# Designing a nanobody against a STAS domain-containing protein

The target is a STAS domain-containing protein from Pseudomonadota.

Target sequence: MAAQKDHDADRITIGEDMTIYHAATQKQALIDALKASTRLEIDLSAVGEIDTAGFQLLVLVKREAQRLGKQAHIVAHSEAVRELLDFYNMAAEFGDPLLIPAAGA

Starting nanobody, numbered sequentially rather than by an antibody scheme: EVQLVESGGGLVQPGGSLRLSCAASGYTSSILLMGWYRQAPGKGREFVAAIDDDGSTNYADSVKGRFTISRDNSKNTVYLQMNSLRAEDTAVYYCAAAGSDRILRLYWGQGTQVTVSS

Backbone model:
Amino acid sequence: MAAQKDHDADRITIGEDMTIYHAATQKQALIDALKASTRLEIDLSAVGEIDTAGFQLLVLVKREAQRLGKQAHIVAHSEAVRELLDFYNMAAEFGDPLLIPAAGA
Amino acid sequence: EVQLVESGGGLVQPGGSLRLSCAASGYTSSILLMGWYRQAPGKGREFVAAIDDDGSTNYADSVKGRFTISRDNSKNTVYLQMNSLRAEDTAVYYCAAAGSDRILRLYWGQGTQVTVSS
Repeated sequence: MAAQKDHDADRITIGEDMTIYHAATQKQALIDALKASTRLEIDLSAVGEIDTAGFQLLVLVKREAQRLGKQAHIVAHSEAVRELLDFYNMAAEFGDPLLIPAAGA
Repeated sequence: EVQLVESGGGLVQPGGSLRLSCAASGYTSSILLMGWYRQAPGKGREFVAAIDDDGSTNYADSVKGRFTISRDNSKNTVYLQMNSLRAEDTAVYYCAAAGSDRILRLYWGQGTQVTVSS
């Protein structure tokens, strides 16, 4: 029973770089996890590289969460990925940021 | 390699205006986001404004209504029109761009000084 909700929202760890080569598998996993939760936490700490396909997948997950009245947040990341996602959060005018500190709010 | 070259900084009186430009030079094939950050002495770097490749914009609350970002995709150039400038707008302004040859990277310019002083 992986994502028990006894301490956290549902949490998924992405174990591969977010690139075109992994995008279909990662999309399936993220969308399934999102449908199974009201608040999805996405752990990107193992992701060192992200290409356009990986980036667009994160945008897709955020927009799908908004459409479904759910939350999706990235709670761990490398510094390089963090800077890129911070820039995206600022550009996108999301009222609910994609990046937040782990498990608090 | 992508290089960002800012221009248009300078000294201006309160209430004045400046227009910053930032051109991506060298080679670029895909720039998804362009924008501006600024850093005052002794402070952290702060977001000012951004524009995506579809023309959607966002602004820091402190500059809304006074600053306007725009973009010319045919020249890979972003502009910041700064009106009604205040002393607190004094900073080094950095151009930022998120672009990809294969892996998305965040690129930074070297910065241009804006000084608002009477």

All structures and outcomes here are computed predictions, and none has been checked by experiment.

## 1. Binder positions 32 and 98

Glutamate in place of Leu32 (CDR1) and isoleucine in place of Ala98 (CDR3) are predicted to strengthen binding greatly. Ala98 reached only the target's Phe87, whereas the larger isoleucine also meets Leu84 and Tyr88, plausibly filling out a hydrophobic patch. Position 32 trades contact with the target's Phe55 for packing and a hydrogen bond with Tyr88. Either change could be responsible, and both enter the new baseline.

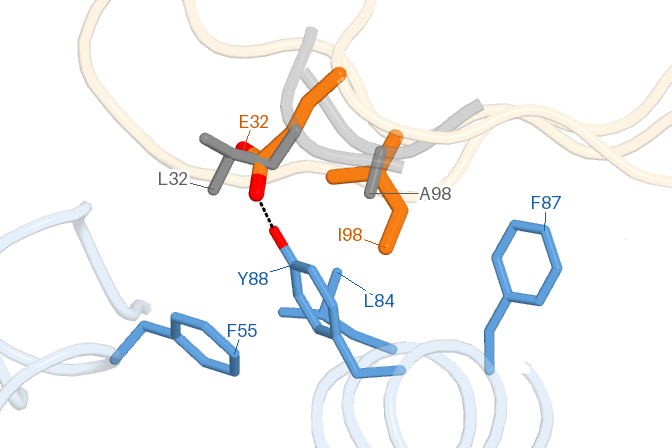
Ile98 and Glu32 with target Phe55, Leu84, Phe87 and Tyr88; old side chains are gray, new ones orange and target residues blue. The close-ups each come from a single predicted structure, whose polar contacts are dashed; only those that persist from model to model count as bonds in the text.

## 2. Binder positions 35 and 104

With valine in place of Gly35 (CDR1) and methionine in place of Leu104 (CDR3), the design is expected to be a much weaker binder. No reliable bound arrangement emerges. Gly35 grazes the target's Phe87 and may have little spare room. Leu104 lies against target Ile50, Asp51, Thr52, Phe55, Leu84 and Tyr88, a site that flexible methionine may fit less well. The baseline stays.

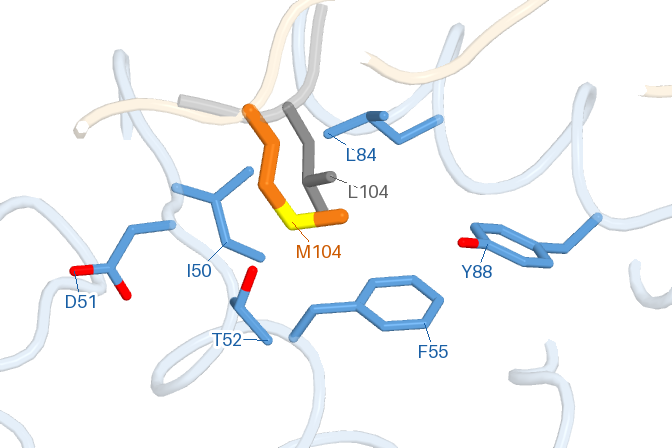
Methionine replacing Leu104, with target Ile50, Asp51, Thr52, Phe55, Leu84 and Tyr88.

## 3. Binder positions 35, 98 and 104

Threonine in place of Gly35, with valine in place of both Ile98 and Leu104, is predicted to weaken binding sharply. The complex is again too uncertain to read. The valines shorten two side chains that share the target's Leu84 and Tyr88, while threonine may crowd position 35. None is kept.

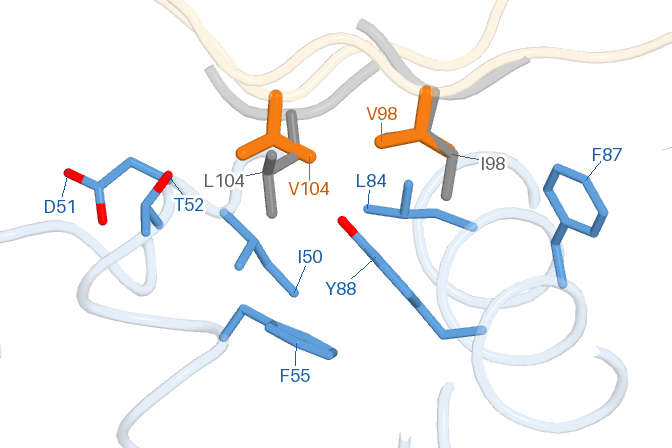
Val104 and Val98, overlaid on the baseline pose, with target Ile50, Phe55, Leu84, Phe87 and Tyr88.

## 4. Binder positions 98 and 103

This design has proline in place of Ile98 and valine in place of Ile103, and is expected to be a far weaker binder. Pro98 keeps the target's Phe87 but loses Leu84 and Tyr88, and Val103 keeps Glu49 but loses Ile50. The binder's Leu104 also loses packing against target Ile50 and Tyr88. Reduced hydrophobic coverage probably explains the drop, and the baseline holds.

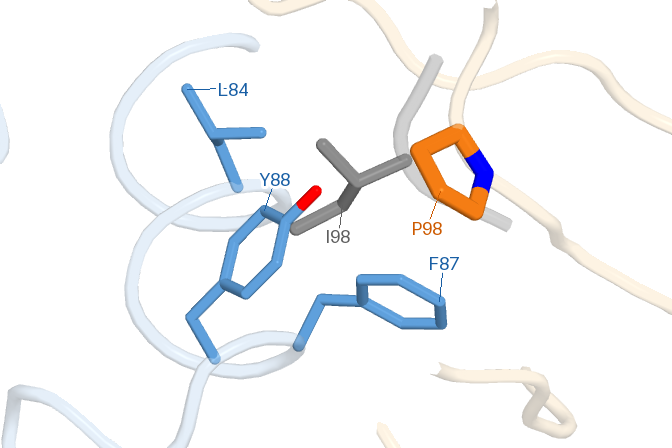
Proline replacing Ile98, with target Leu84, Phe87 and Tyr88.

## 5. Binder positions 52, 100 and 102

Asparagine in place of Asp52 (CDR2), aspartate in place of Ser100 and glycine in place of Arg102 (both CDR3) are predicted to strengthen binding. Asn52 removes a negative charge near the target's Glu93, likely easing repulsion. Asp100 hydrogen-bonds to target Thr52, which serine only brushed. Gly102, like the arginine, hardly meets target Asp51, but the binder's framework Arg45 gains a salt bridge to target Glu83. The three changes join the baseline together, their separate shares unknown.

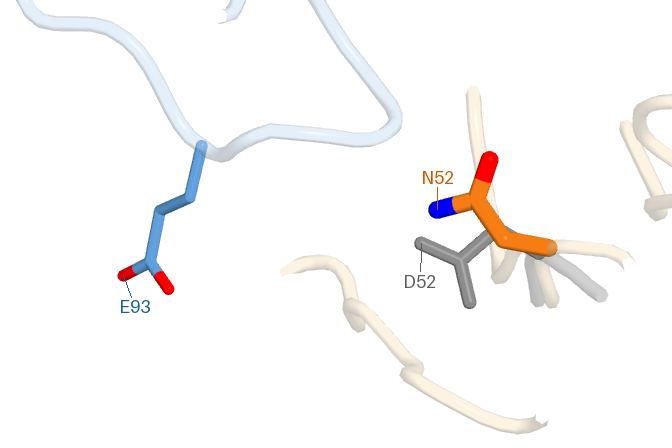
Asparagine replacing Asp52, with target Glu93.

## 6. Binder positions 58, 98 and 99

Serine in place of Asn58 (CDR2), with valine in place of both Ile98 and Gly99, leaves predicted binding about the same. Ser58 loses the hydrogen bond to the target's Met90 backbone but still touches Ala91. Val98 retains all three of isoleucine's partners, and position 99 makes no lasting contact either way. Valine at 98 thus seems tolerable, pointing to the other changes in design 3. The baseline is unchanged.

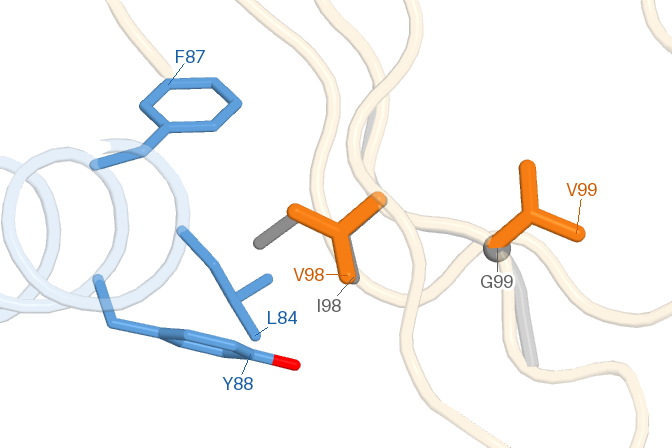
Val98 and Val99, with target Leu84, Phe87 and Tyr88.

## 7. Binder positions 96, 100 and 103

Phenylalanine in place of Ala96, tyrosine in place of Asp100 and valine in place of Ile103 give what is expected to be a much weaker binder. Its placement is unresolved. Ala96 already touches the target's Phe87, so a ring may not fit, and the other changes disturb residues that contact target Thr52, Glu49 and Ile50. All are dropped.

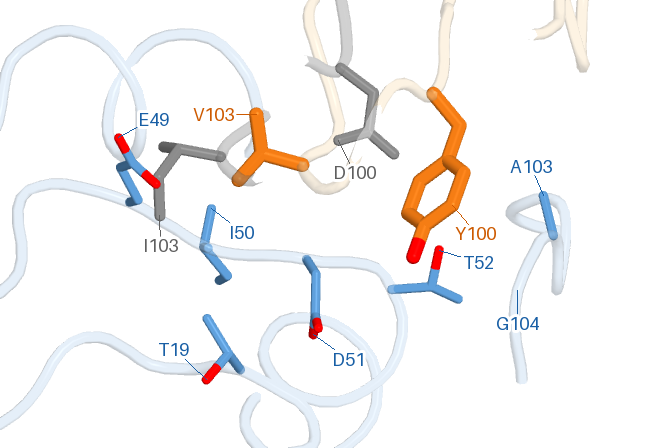
Val103 and Tyr100, with target residues including Glu49, Ile50, Asp51 and Thr52.

## 8. Binder positions 58 and 102

Alanine in place of Asn58 and arginine in place of Gly102 are predicted to weaken binding greatly. Ala58 touches the target's Ala91 and Phe94 but cannot make asparagine's hydrogen bond. Arg102 scarcely reaches target Asp51, while the binder's Arg45 and Asp100 lose their links to target Glu83 and Thr52. These polar losses may add up, and the baseline stands.

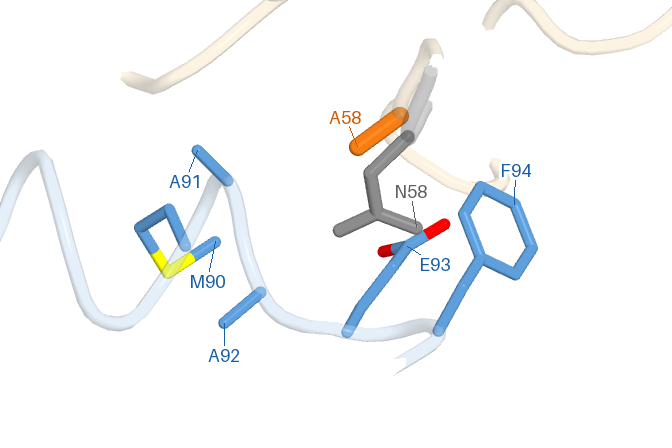
Alanine replacing Asn58, with target Met90 through Phe94.

## 9. Binder positions 50 and 104

A much weaker binder is expected with glutamate in place of Ala50 (CDR2) and phenylalanine in place of Leu104. No dependable complex is found. Glutamate would put a charge against the target's nonpolar Phe87 and Ala91, and phenylalanine may be too bulky for leucine's site. Neither is retained.

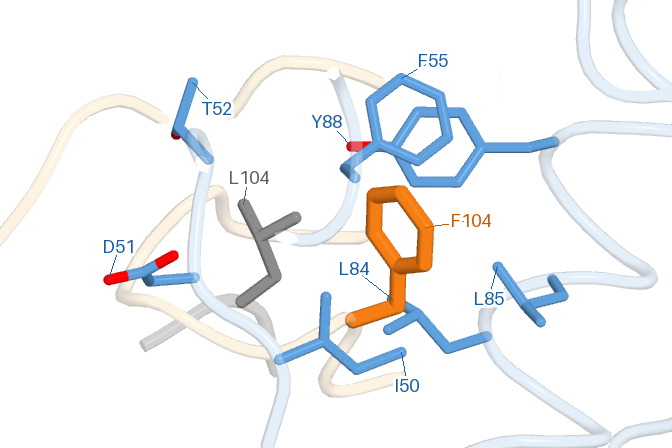
Phe104, overlaid on the baseline pose, with target residues including Ile50, Phe55, Leu84 and Tyr88.

## 10. Binder positions 33 and 58

Proline in place of Leu33 (CDR1) and leucine in place of Asn58 are predicted to weaken binding substantially. Pro33 keeps the target's Phe87 and Ala91 but loses Tyr88, and may distort the loop. Leu58 rests on target Met90, giving up both the hydrogen bond and the Ala91 contact. The baseline remains.

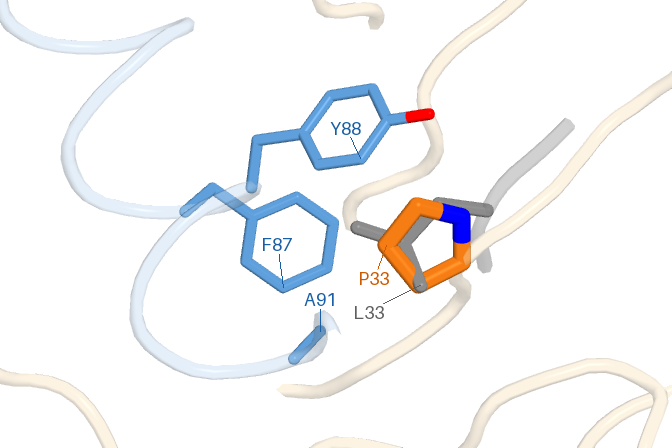
Proline replacing Leu33, with target Phe87, Tyr88 and Ala91.

## 11. Binder positions 58 and 102

With serine in place of Asn58 and arginine in place of Gly102, the design is expected to be a weaker binder. Ser58 touches the target's Ala91 and Glu93 without bonding to Met90. As in design 8, the binder's Arg45 loses its salt bridge. Since design 6 tolerated Ser58, arginine is the likelier cause, perhaps through loop shape, as it makes little contact itself. Both are set aside.

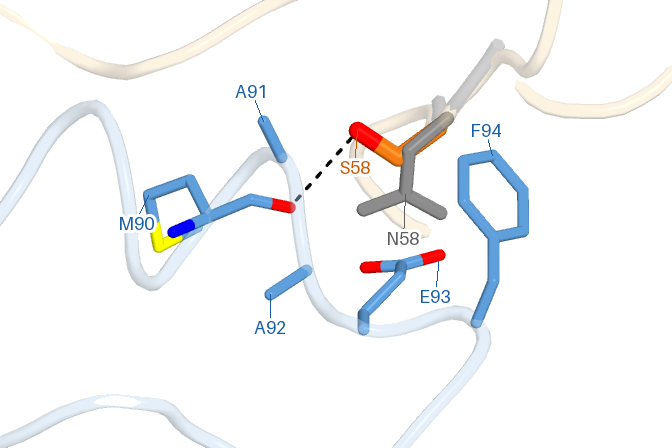
Serine replacing Asn58, with target Met90 through Phe94.

## 12. Binder positions 58 and 100

Serine in place of Asn58, now with proline in place of Asp100, is predicted to weaken binding severely. The hydrogen bonds to the target's Met90 and Thr52 both disappear, and the binder's Ile98 and Leu106 slip off target Leu84. Despite small packing gains elsewhere, this suggests that proline unfavorably reshapes CDR3. The baseline is kept.

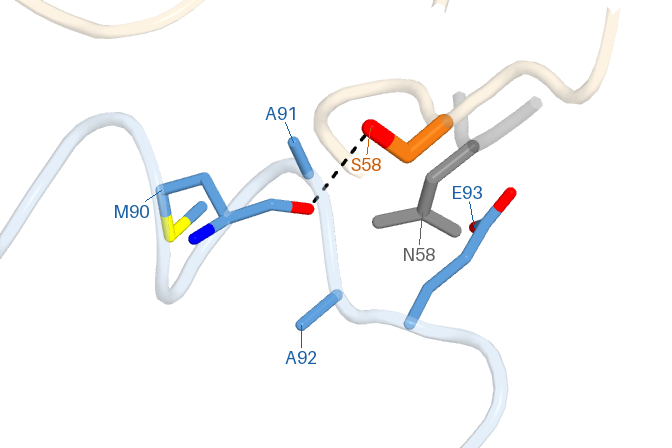
Serine replacing Asn58, with target Met90 through Glu93.

## 13. Binder positions 35 and 103

Isoleucine in place of Gly35 and leucine in place of Ile103 make for an expected much weaker binder, with no trustworthy docking. Leucine may alter the fit against the target's Glu49 and Ile50, but crowding at 35 would also fit designs 2 and 3. Neither change carries forward.

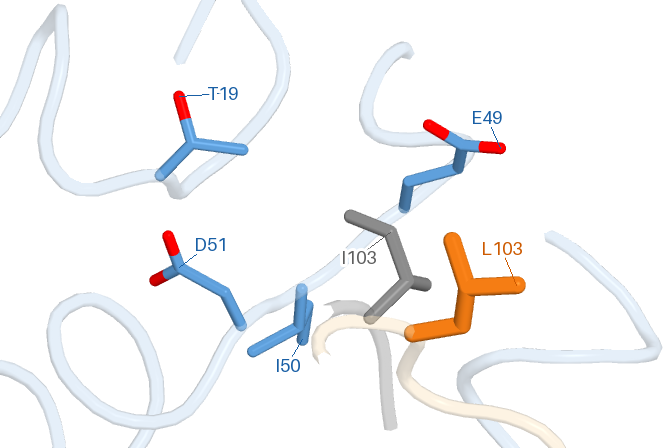
Leu103, overlaid on the baseline pose, with target Thr19, Glu49, Ile50 and Asp51.

## 14. Binder positions 35 and 50

Glutamate in place of Gly35 and valine in place of Ala50 are predicted to weaken binding drastically. The binder finds no convincing position. Both changes add bulk beside the target's Phe87, and glutamate may also bury an unpaired charge. The baseline stays.

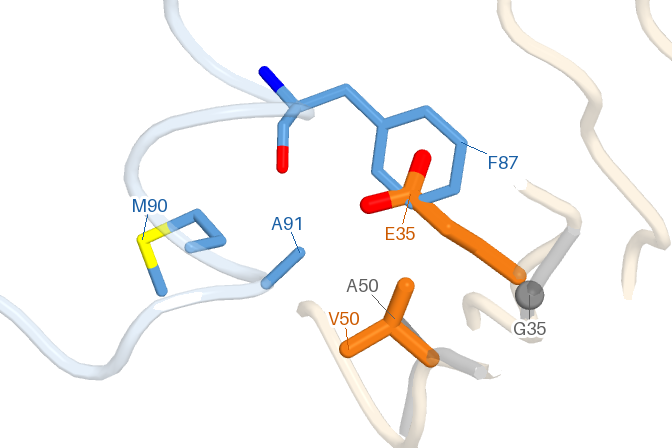
Val50 and Glu35, overlaid on the baseline pose, with target Phe87, Met90 and Ala91.

## 15. Binder positions 50, 96 and 100

This design carries valine in place of Ala50, glycine in place of Ala96 and lysine in place of Asp100, and is expected to be a far weaker binder. Val50 keeps the target's Phe87 and Ala91, but Gly96 nearly loses Phe87, and Lys100 touches Thr52 without a hydrogen bond. These losses apparently outweigh a new bond from the binder's Asn52 to the target's Ala91 backbone. None is adopted.

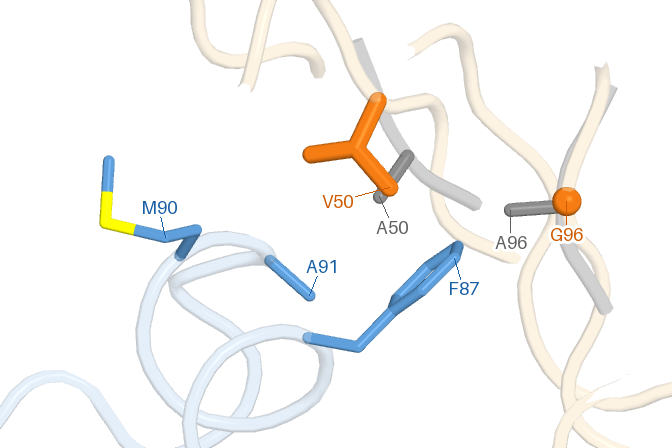
Val50 and Gly96, with target Phe87, Met90 and Ala91.

## 16. Binder positions 58 and 106

Glycine in place of Asn58 and proline in place of Leu106 (CDR3) are predicted to weaken binding. Gly58 has no stable target contact. Leu106 spanned the target's Glu83, Leu84 and Phe87, but proline reaches only Glu83, probably leaving the hydrophobic pair less covered. The baseline holds.

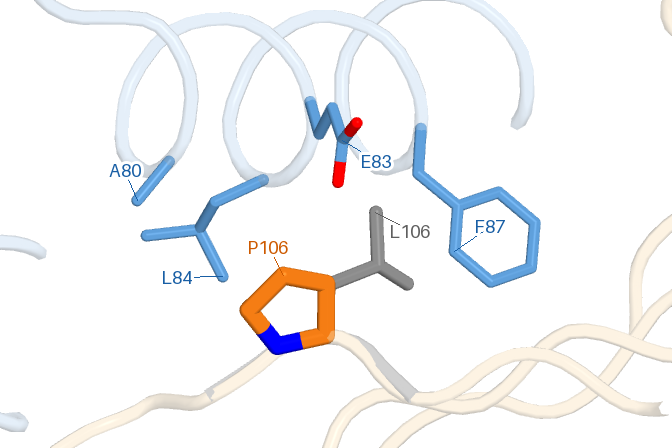
Proline replacing Leu106, with target Ala80, Glu83, Leu84 and Phe87.

## 17. Binder positions 98, 104 and 106

Asparagine in place of Ile98, phenylalanine in place of Leu104 and aspartate in place of Leu106 yield an expected much weaker binder. No credible complex forms. All three original residues touch the target's Leu84, so polar groups at 98 and 106 likely suit it poorly, and aspartate may also repel target Glu83. All are discarded.

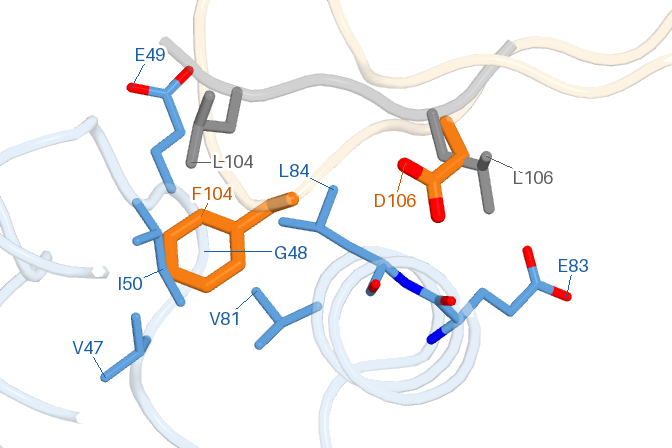
Phe104 and Asp106, overlaid on the baseline pose, with target residues including Ile50, Glu83 and Leu84.

## 18. Binder positions 32, 58 and 98

Tryptophan in place of Glu32, tyrosine in place of Asn58 and methionine in place of Ile98 are predicted to weaken binding greatly. Glu32 only skims the target's Tyr88 in this baseline, whereas tryptophan meets Phe55, Gln56 and Tyr88. However, Met98 loses Tyr88, and Tyr58 touches target Ala91 and Ala92 without bonding to Met90. New hydrogen bonds appear elsewhere, but the binder's Arg45 loses its salt bridge and Ala50 leaves target Phe87. The larger side chains may shift the whole binder, and none is kept.

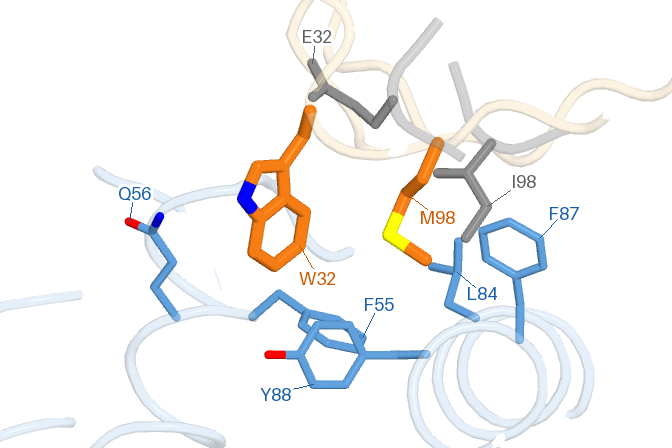
Met98 and Trp32, with target Phe55, Gln56, Leu84, Phe87 and Tyr88.

## What the predictions favor

The best overall is design 5, carrying Glu32, Asn52, Ile98, Asp100 and Gly102. It is expected to be a much stronger binder than the starting nanobody, though its modelled interface is only moderately certain.

Final sequence: EVQLVESGGGLVQPGGSLRLSCAASGYTSSIELMGWYRQAPGKGREFVAAINDDGSTNYADSVKGRFTISRDNSKNTVYLQMNSLRAEDTAVYYCAAIGDDGILRLYWGQGTQVTVSS

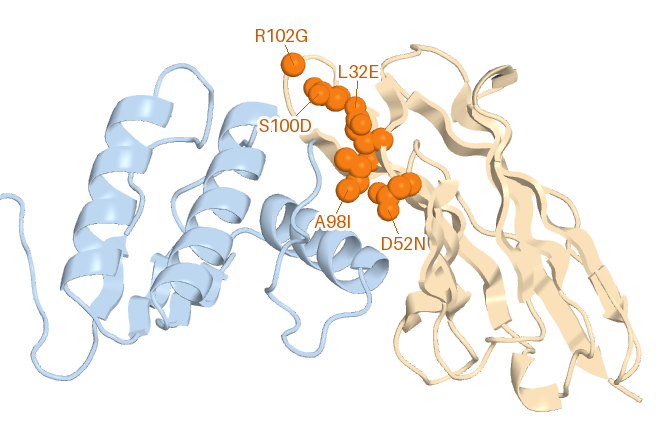
The final complex, with the target pale blue, the binder pale orange and side chains differing from the start as orange spheres.

The predictions favor close nonpolar packing on the target's helical Leu84, Phe87, Tyr88 and Ala91. The binder supplies it through leucine at 33 and 106, isoleucine or perhaps valine at 98, and small alanines at 50 and 96, with framework Tyr37 on target Phe87 and Phe47 on Met90. Binder Ile103 and Leu104 hold the target loop around Ile50, where Leu104 makes a backbone-to-backbone hydrogen bond while also reaching the hydrophobic patch.

Polar partners surround this core: binder Asp100 with target Thr52, Arg45 with Glu83, Arg105 with Glu49, and the apparently more replaceable Asn58 with the Met90 backbone. The favored design also has a neutral residue at binder position 52 and glycine at 102.

Although every change was tested in combination, the predictions argue against any side chain at binder position 35, replacing Leu104, charges against the hydrophobic patch, large aromatics at 96, and proline at 33, 98, 100 or 106.